How can one nanobody fit a surface where aromatic rings lie among charged side chains? This site on an archaeal bis(5'-nucleosyl)-tetraphosphatase (asymmetrical) mixes phenylalanines and tyrosines with glutamates and lysines, so a binder must cover the rings without leaving buried charges unpaired. All structures and binding changes here come from a computer model, and none is measured.

Target: MGREISAAAVVYYEKQFLLLKYELGHWEFVKGHVEEGESPKDTVMRELREETGITEAKLMDGFKETYDYFFKKEGETIYKKVYCFLIRSETEKVELSFEHVDYRWLPFEKAIEKATYKNAKTILRKAKKFLELKTK

Starting nanobody: QVQLVESGGGLVQAGGSLRLSCAASGFTSSISRMGWYRQAPGKQRELVAAISRSGRTRYADFVEGRFTISRGNAKNTVYLQMNSLSVEDTAVYYCATLVYLSPDSKSIYWGQGTQVTVSS

Computed backbone of the complex, before any changes:
Amino acid sequence: MGREISAAAVVYYEKQFLLLKYELGHWEFVKGHVEEGESPKDTVMRELREETGITEAKLMDGFKETYDYFFKKEGETIYKKVYCFLIRSETEKVELSFEHVDYRWLPFEKAIEKATYKNAKTILRKAKKFLELKTK
Amino acid sequence: QVQLVESGGGLVQAGGSLRLSCAASGFTSSISRMGWYRQAPGKQRELVAAISRSGRTRYADFVEGRFTISRGNAKNTVYLQMNSLSVEDTAVYYCATLVYLSPDSKSIYWGQGTQVTVSS
């Protein structure tokens, strides 16, 4: 059984959350594989820049969430773990990489509806709660 | 054995044209998107153009209609026709392919790059 580790970013700008539409049609966070020699934090900051062009952003301390699941890859079952970070963007400007076909900045309720997978919805709820506690 | 072979780079006068080619071989899964990136000295690698299996294209803003990407799906080949070149287009141009094994499992493969130099 193989293993993969990825990092994902819940990116927000003025109470709106970023979702990206992937070539296969699903809506998900900024997300990519943790490469050899990277920490999950290194990965998520690199993926943010590569997937959206956003470089003026702040990683929010204290938000550390994970999820895992299984999927098939070339007939082999793969266990995947995803480290999730919360990032405040200083801009709403997005320059997509060639792997994405669309993007949306959405308020929480709409972001929950738009996200394709339950794991992403769960992480969005946790991010919303974290932000409410931090800003109060 | 996965290979991406780029060709067509070189030296060209400002205002001139070049046609880049990239042939992909050794892939066992269908290539979802193919595209071109470029990197000038001291700058980050940036998207130039991309094309999907269905032929949908996307261009960076700086292309301004001067470049055309096309794809020969049966040959797993992508082309970039570059017209009205200026010195700002000088860079190493990289072929890229995107393969999805599942919604959450993707692989991006890169060529070794081909130099494009535009002289004034």

Numbering runs sequentially along each chain, not by an antibody scheme, and every edit is in the binder. Its framework and three binding loops, CDR1 to CDR3, gather around target Phe98, while CDR3 also reaches target Tyr69 and Phe71. This design begins as the current lead.

## Mutant 1: position 98

What happens when Leu98→Asn puts a polar side chain of similar size into CDR3?

Result: Predicted affinity is lower, and the edit is dropped. Binder Leu98 rests against target Phe98 and Glu99. An amide is probably a poorer partner for that phenyl ring, but the mutant cannot be placed reliably, so its contacts are unknown.

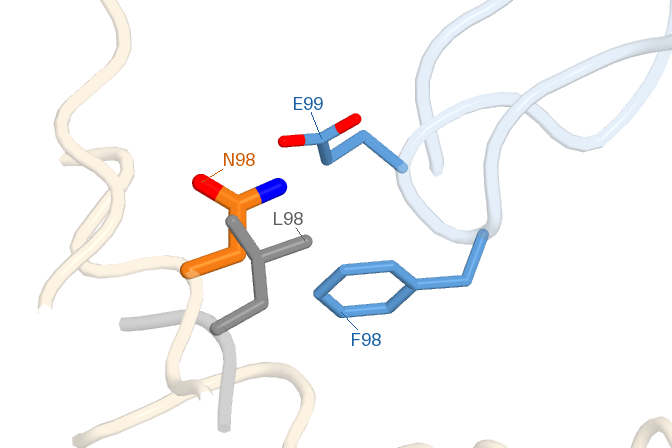
Leu98→Asn is shown beside target Phe98 and Glu99, with the old side chain gray, the new one orange and target residues blue. These views use one predicted model apiece and draw its polar contacts as dashes; the text counts only contacts that most of the models share.

## Mutant 2: positions 98 and 100

How does CDR3 take two branched hydrocarbons, Leu98→Val/Tyr100→Ile?

Result: This mutant ranks lower, so the current lead stays. Valine shortens the side chain that meets target Phe98 and Glu99, and isoleucine replaces the ring lying against target Glu23 and Leu24. Lost reach is plausible, though the modelled pose is too uncertain to show it.

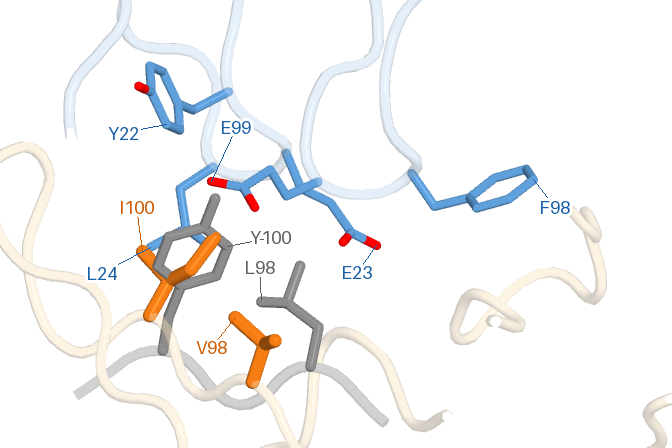
Leu98→Val/Tyr100→Ile appears with target Tyr22, Glu23, Leu24, Phe98 and Glu99.

## Mutant 3: position 96

What do two extra methyl groups do at the base of CDR3, in Ala96→Val?

Result: Computed binding goes up, and this becomes the current lead. Both side chains touch target Phe98, and valine probably fills the space beside the ring more fully. Elsewhere, binder Ser52 gains a hydrogen bond to target Glu23 and binder Asp104 a salt bridge to target Lys80, while binder Ile108 leaves the ring.

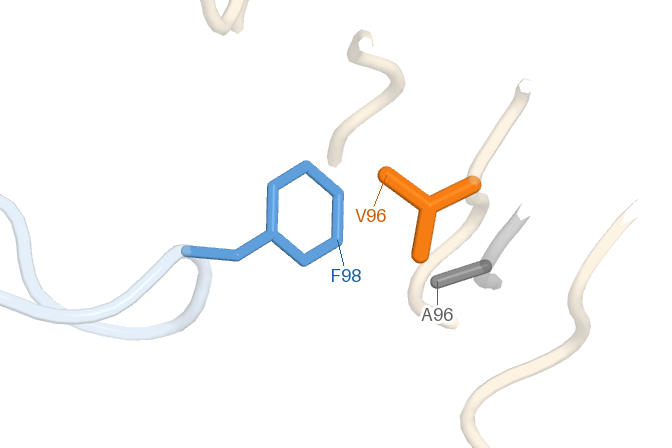
Ala96→Val is drawn next to target Phe98.

## Mutant 4: positions 97 and 108

Does more bulk in CDR3, through Thr97→Ile/Ile108→Tyr, help or hurt?

Result: The pair ranks lower and is set aside. Binder Ile108 only grazes target Glu99, whereas tyrosine hydrogen-bonds to it and touches target Phe98. Position 97 goes from brushing that ring to having no stable partner. The added contacts do not explain the decline.

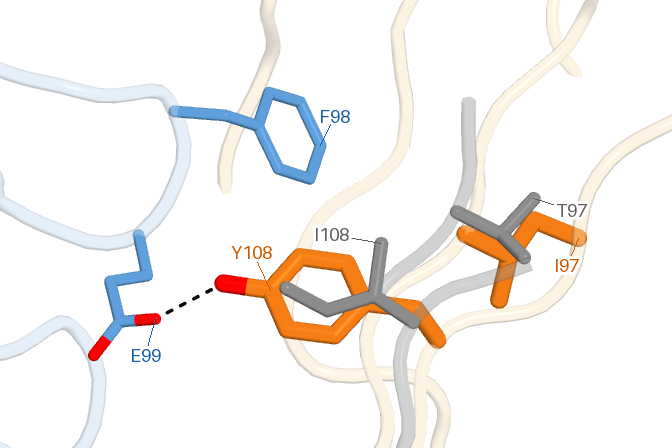
Thr97→Ile/Ile108→Tyr is shown with target Phe98 and Glu99.

## Mutant 5: positions 58 and 104

What if aromatics replace charges in CDR2 and CDR3, with Arg58→Trp/Asp104→Phe?

Result: Computed binding goes down, and neither edit is kept. Binder Arg58 hydrogen-bonds to the backbone of target Leu96, Ser97 and His100, while tryptophan finds no lasting contact. Phenylalanine adds packing against target Tyr117 but gives up the hydrogen bond to target Tyr69 and the salt bridge to Lys80. Polar losses at either position could be responsible.

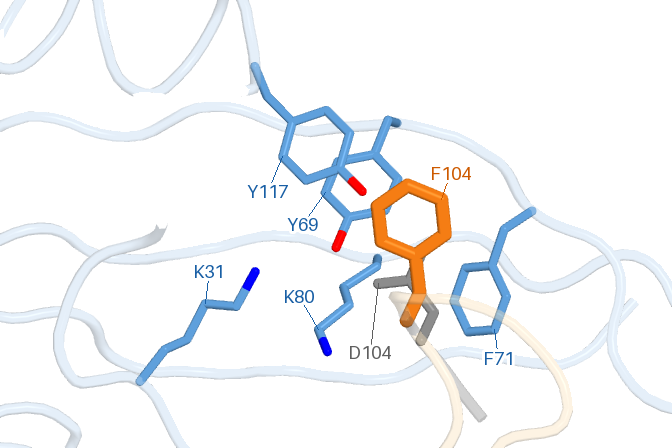
Asp104→Phe sits among target Lys31, Tyr69, Phe71, Lys80 and Tyr117.

## Mutant 6: positions 104, 105 and 108

What comes of shifting a CDR3 charge one place and trimming a side chain, with Asp104→Gln/Ser105→Asp/Ile108→Val?

Result: Predicted affinity is higher, and all three edits carry forward. Binder Asp105, replacing a scarcely engaged serine, takes over the bonds to target Tyr69 and Lys80. Binder Gln104 lies against target Tyr69 and Tyr117, and binder Val108 settles onto target Phe98 and Glu99. The loop seems to keep its polar anchors while adding packing, though no edit can be credited alone.

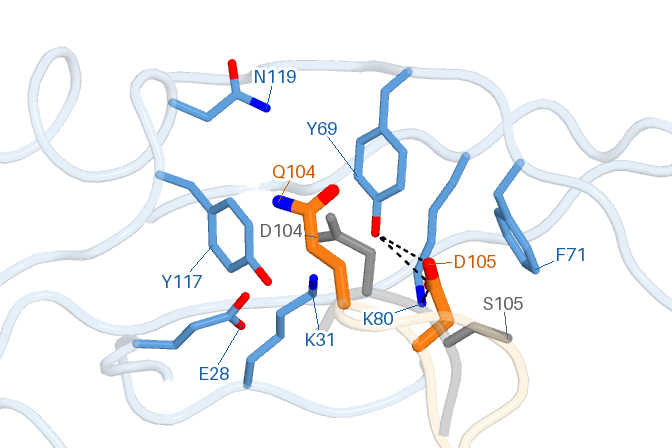
Asp104→Gln/Ser105→Asp is shown near target Tyr69, Phe71, Lys80 and Tyr117, with the old binder laid onto the new pose.

## Mutant 7: positions 101 and 102

How does the middle of CDR3 respond to Leu101→Tyr/Ser102→Pro?

Result: The mutant ranks far higher and becomes the current lead. Tyrosine keeps leucine's contacts with target Phe71 and Lys73, and adds packing and a hydrogen bond with target Glu74. Proline, like serine, hardly meets the target, but its restricted backbone may steady the loop. Their shares of the gain are unresolved.

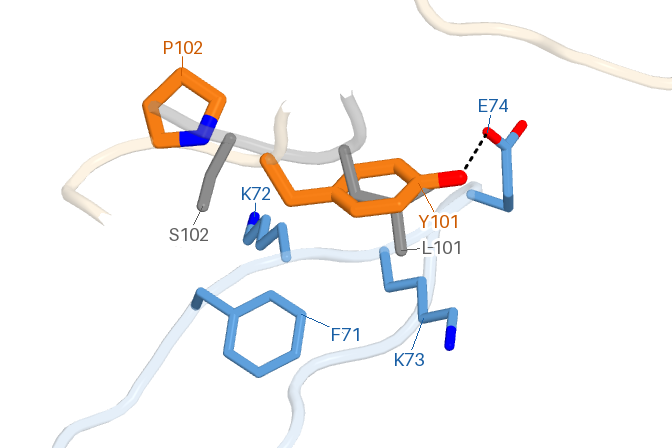
Leu101→Tyr/Ser102→Pro appears beside target Phe71, Lys72, Lys73 and Glu74.

## Mutant 8: positions 33 and 108

What follows from a different cation in CDR1 and a large ring in CDR3, Arg33→Lys/Val108→Trp?

Result: Computed binding goes down sharply, so both are discarded. Lysine keeps the salt bridge to target Glu23 but loses arginine's contact with target Val101 and its bond to the Phe98 backbone. Tryptophan adds a hydrogen bond to target Glu99, yet binder Tyr37 and Val96 each lose an interaction with target Phe98, suggesting a disturbed pocket.

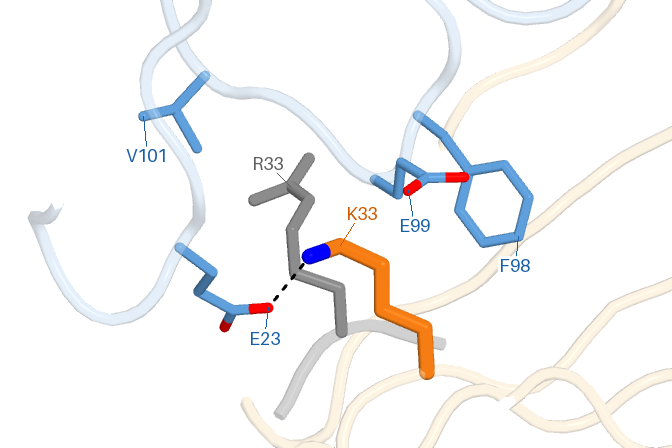
Arg33→Lys is drawn with target Glu23, Phe98, Glu99 and Val101.

## Mutant 9: positions 33, 100 and 105

Where does Arg33→Val/Tyr100→Gln/Asp105→Trp, which removes two charges, leave the design?

Result: Predicted affinity is much lower, and the current lead stands. The salt bridges from binder Arg33 to target Glu23 and from binder Asp105 to target Lys80 vanish, and all three positions lose hydrogen bonds. Tryptophan spreads over target Glu4, His33, Phe71, Lys73 and Lys80, but that packing apparently cannot compensate.

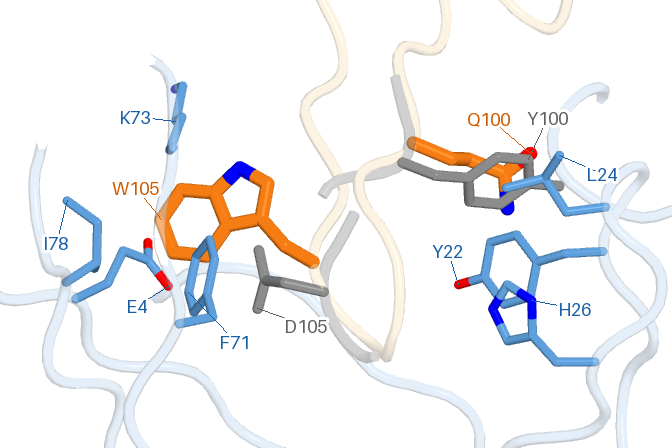
Tyr100→Gln/Asp105→Trp is shown with target Glu4, Tyr22, Leu24, His26, Phe71 and Lys73.

## Mutant 10: positions 96 and 106

How does a more hydrophobic CDR3 fare, with Val96→Ile/Lys106→Ile?

Result: It ranks far lower and is not kept. Binder Lys106 pairs with target Glu51 and Glu99 and bonds to the Lys31 backbone, while isoleucine there only touches target Tyr22 and His26. Binder Ile96 still meets target Phe98. Lost charge at 106, crowding at 96 or both may be the cause.

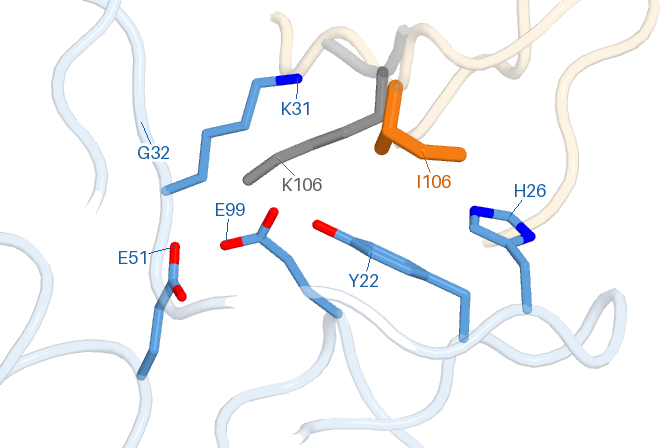
Lys106→Ile appears among target Tyr22, His26, Lys31, Glu51 and Glu99.

## Mutant 11: position 104

What happens if Gln104→Asp restores the original residue in this altered loop?

Result: Computed binding goes down steeply, so glutamine stays. Aspartate gains a salt bridge to target Lys31 and hydrogen bonds to target Tyr67 and Tyr69, but loses glutamine's bond to target Asn119. It also sits near target Glu28, now with binder Asp105 next door. Crowded negative charge probably outweighs the new bonds.

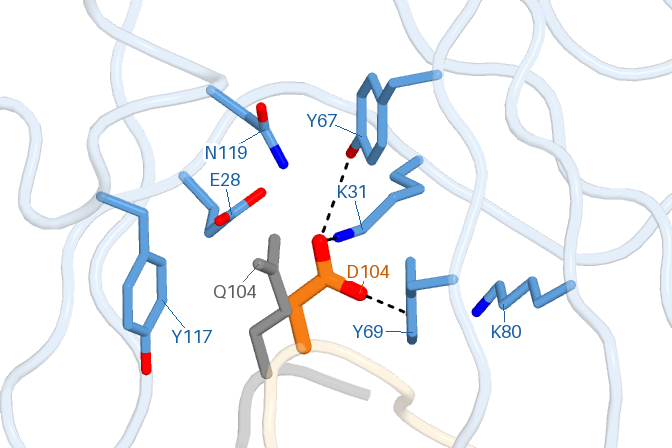
Gln104→Asp is drawn with target Glu28, Lys31, Tyr67, Tyr69 and Asn119.

## Mutant 12: positions 101 and 104

And if two residues revert together, Tyr101→Leu/Gln104→Asp?

Result: Predicted affinity is lower than for the current lead, which remains. Leucine gives up target Glu74, and aspartate again pairs with target Lys31 close to Glu28. The drop is milder than with aspartate alone, which the contacts do not explain, so this mutant cannot establish the tyrosine's own worth.

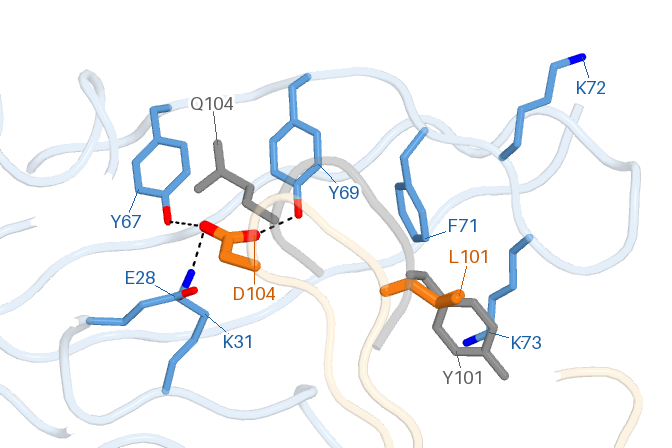
Tyr101→Leu/Gln104→Asp is shown near target Glu28, Lys31, Tyr69, Phe71 and Lys73.

## Mutant 13: position 33

What does Arg33→Lys do by itself?

Result: The mutant ranks lower, and arginine is retained. Lysine here keeps both the salt bridge to target Glu23 and the bond to the Phe98 backbone, but misses target Val101. Arginine's broad, flat tip seems to offer more than charge. The larger fall in mutant 8 suggests that tryptophan at 108 adds a cost there.

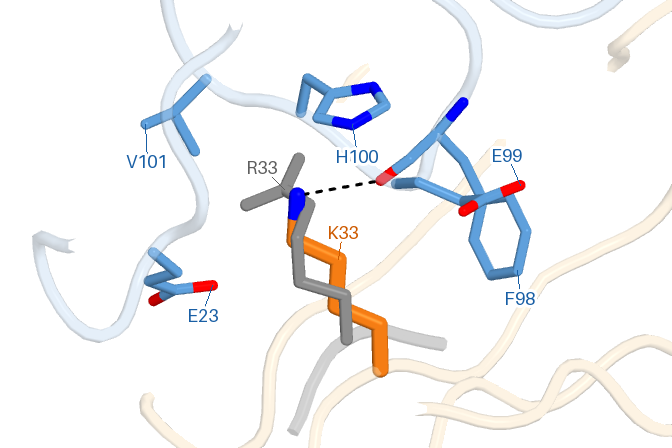
Arg33→Lys appears beside target Glu23, Phe98, His100 and Val101.

## Mutant 14: position 100

How does an acid compare with a ring in CDR3, in Tyr100→Glu?

Result: Computed binding goes down, and the edit is dropped. Glutamate still touches target Tyr22 and Leu24, but loses tyrosine's contact with target His26 and its bond to the Glu23 backbone. It probably covers this patch less well, and its charge is costly to take out of water.

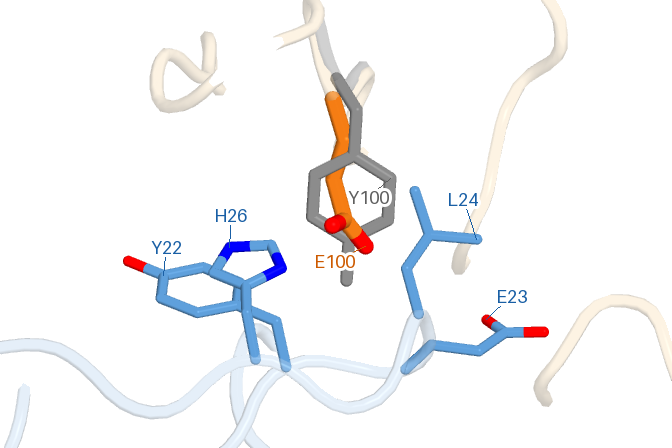
Tyr100→Glu is drawn with target Tyr22, Glu23, Leu24 and His26.

## Mutant 15: positions 29, 34 and 106

What about two rings in CDR1 and another cation in CDR3, Ser29→Phe/Met34→Phe/Lys106→Arg?

Result: Predicted affinity is about the same, and the current lead is kept. Binder positions 29 and 34 have little target contact before or after. Arginine hydrogen-bonds to target Tyr22 but lacks lysine's salt bridges to target Glu51 and Glu99. Those exact pairings may be dispensable while a positive charge remains, unless the other edits offset their loss.

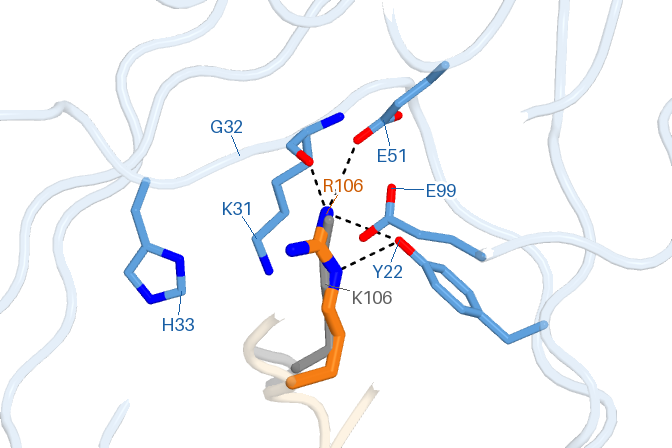
Lys106→Arg is shown among target Tyr22, Lys31, Glu51 and Glu99.

## Mutant 16: position 53

Which way, if any, does Arg53→His in CDR2 move the design?

Result: Its rank is essentially unchanged, and the edit is not adopted. Arginine merely brushes target Glu23, and histidine bonds to that residue through its own backbone. Neither side chain appears to contribute much.

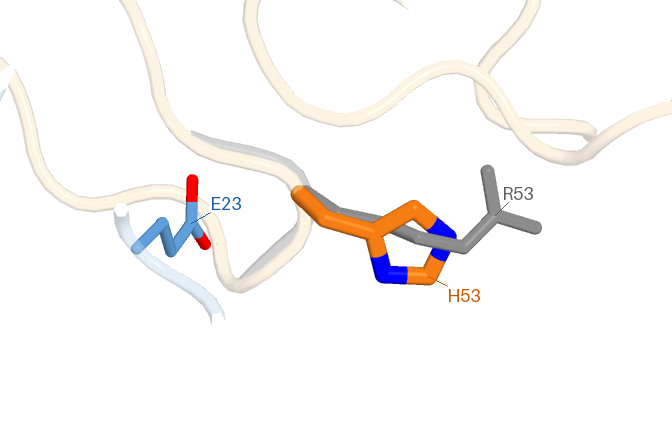
Arg53→His appears next to target Glu23.

## Mutant 17: position 33

What does an aromatic side chain bring to CDR1, in Arg33→Tyr?

Result: Predicted affinity is far lower, so arginine stays. Tyrosine touches target Phe98 and Glu99, but the salt bridge to target Glu23 and the bond to the Phe98 backbone are gone. Binder Tyr37 and Leu47 lose that ring while binder Arg56 and Arg58 pick it up, suggesting that it slips from its framework pocket.

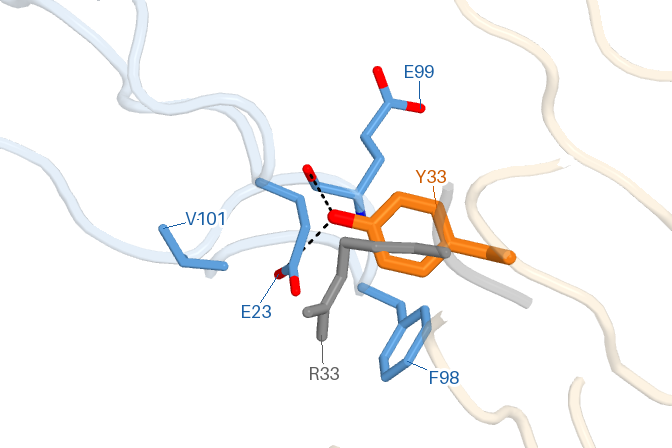
Arg33→Tyr is drawn with target Glu23, Phe98, Glu99 and Val101.

## What the target asks of a binder

The best design is mutant 7, which ranks far higher than the start and has a confidently predicted interface. It carries Ala96→Val/Leu101→Tyr/Ser102→Pro/Asp104→Gln/Ser105→Asp/Ile108→Val.

Final nanobody: QVQLVESGGGLVQAGGSLRLSCAASGFTSSISRMGWYRQAPGKQRELVAAISRSGRTRYADFVEGRFTISRGNAKNTVYLQMNSLSVEDTAVYYCVTLVYYPPQDKSVYWGQGTQVTVSS

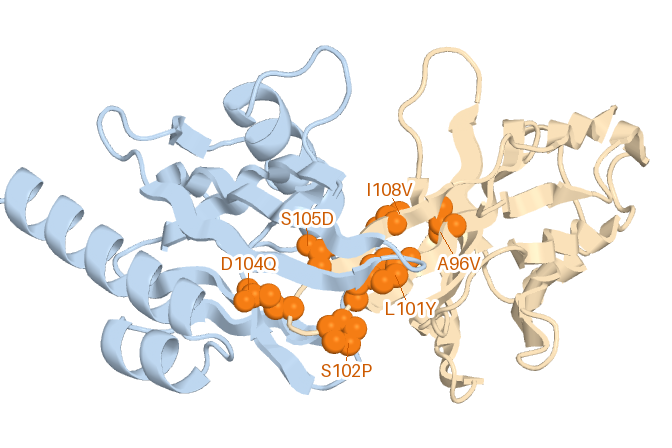
The final complex shows the target in pale blue and the binder in pale orange, with side chains that differ from the start as orange spheres.

The predictions favor a snug pocket around target Phe98, lined by binder Tyr37, Leu47, Ala50, Val96, Leu98 and Val108. Valine is preferred to alanine at 96, and leucine to asparagine at 98. At the rim, they favor arginine at 33, which pairs with target Glu23 and bonds to the target backbone, as binder Arg58 also does.

Along CDR3, they favor tyrosine at 100 over the target's Tyr22, Leu24 and His26, and the binder's Tyr101 and Pro102 together beside target Phe71 to Glu74. Charge placement matters too: neutral glutamine at 104, aspartate at 105 facing target Lys80, and probably a cation at 106 near target Glu51 and Glu99.

They disfavor replacing binder Arg33, putting an acid at 100, or adding one at 104 beside Asp105. Less certainly, because those edits come in combinations, they disfavor large rings at 108 and hydrophobic replacements for charged anchors. Extra contacts alone are a poor guide to higher predicted affinity on this surface.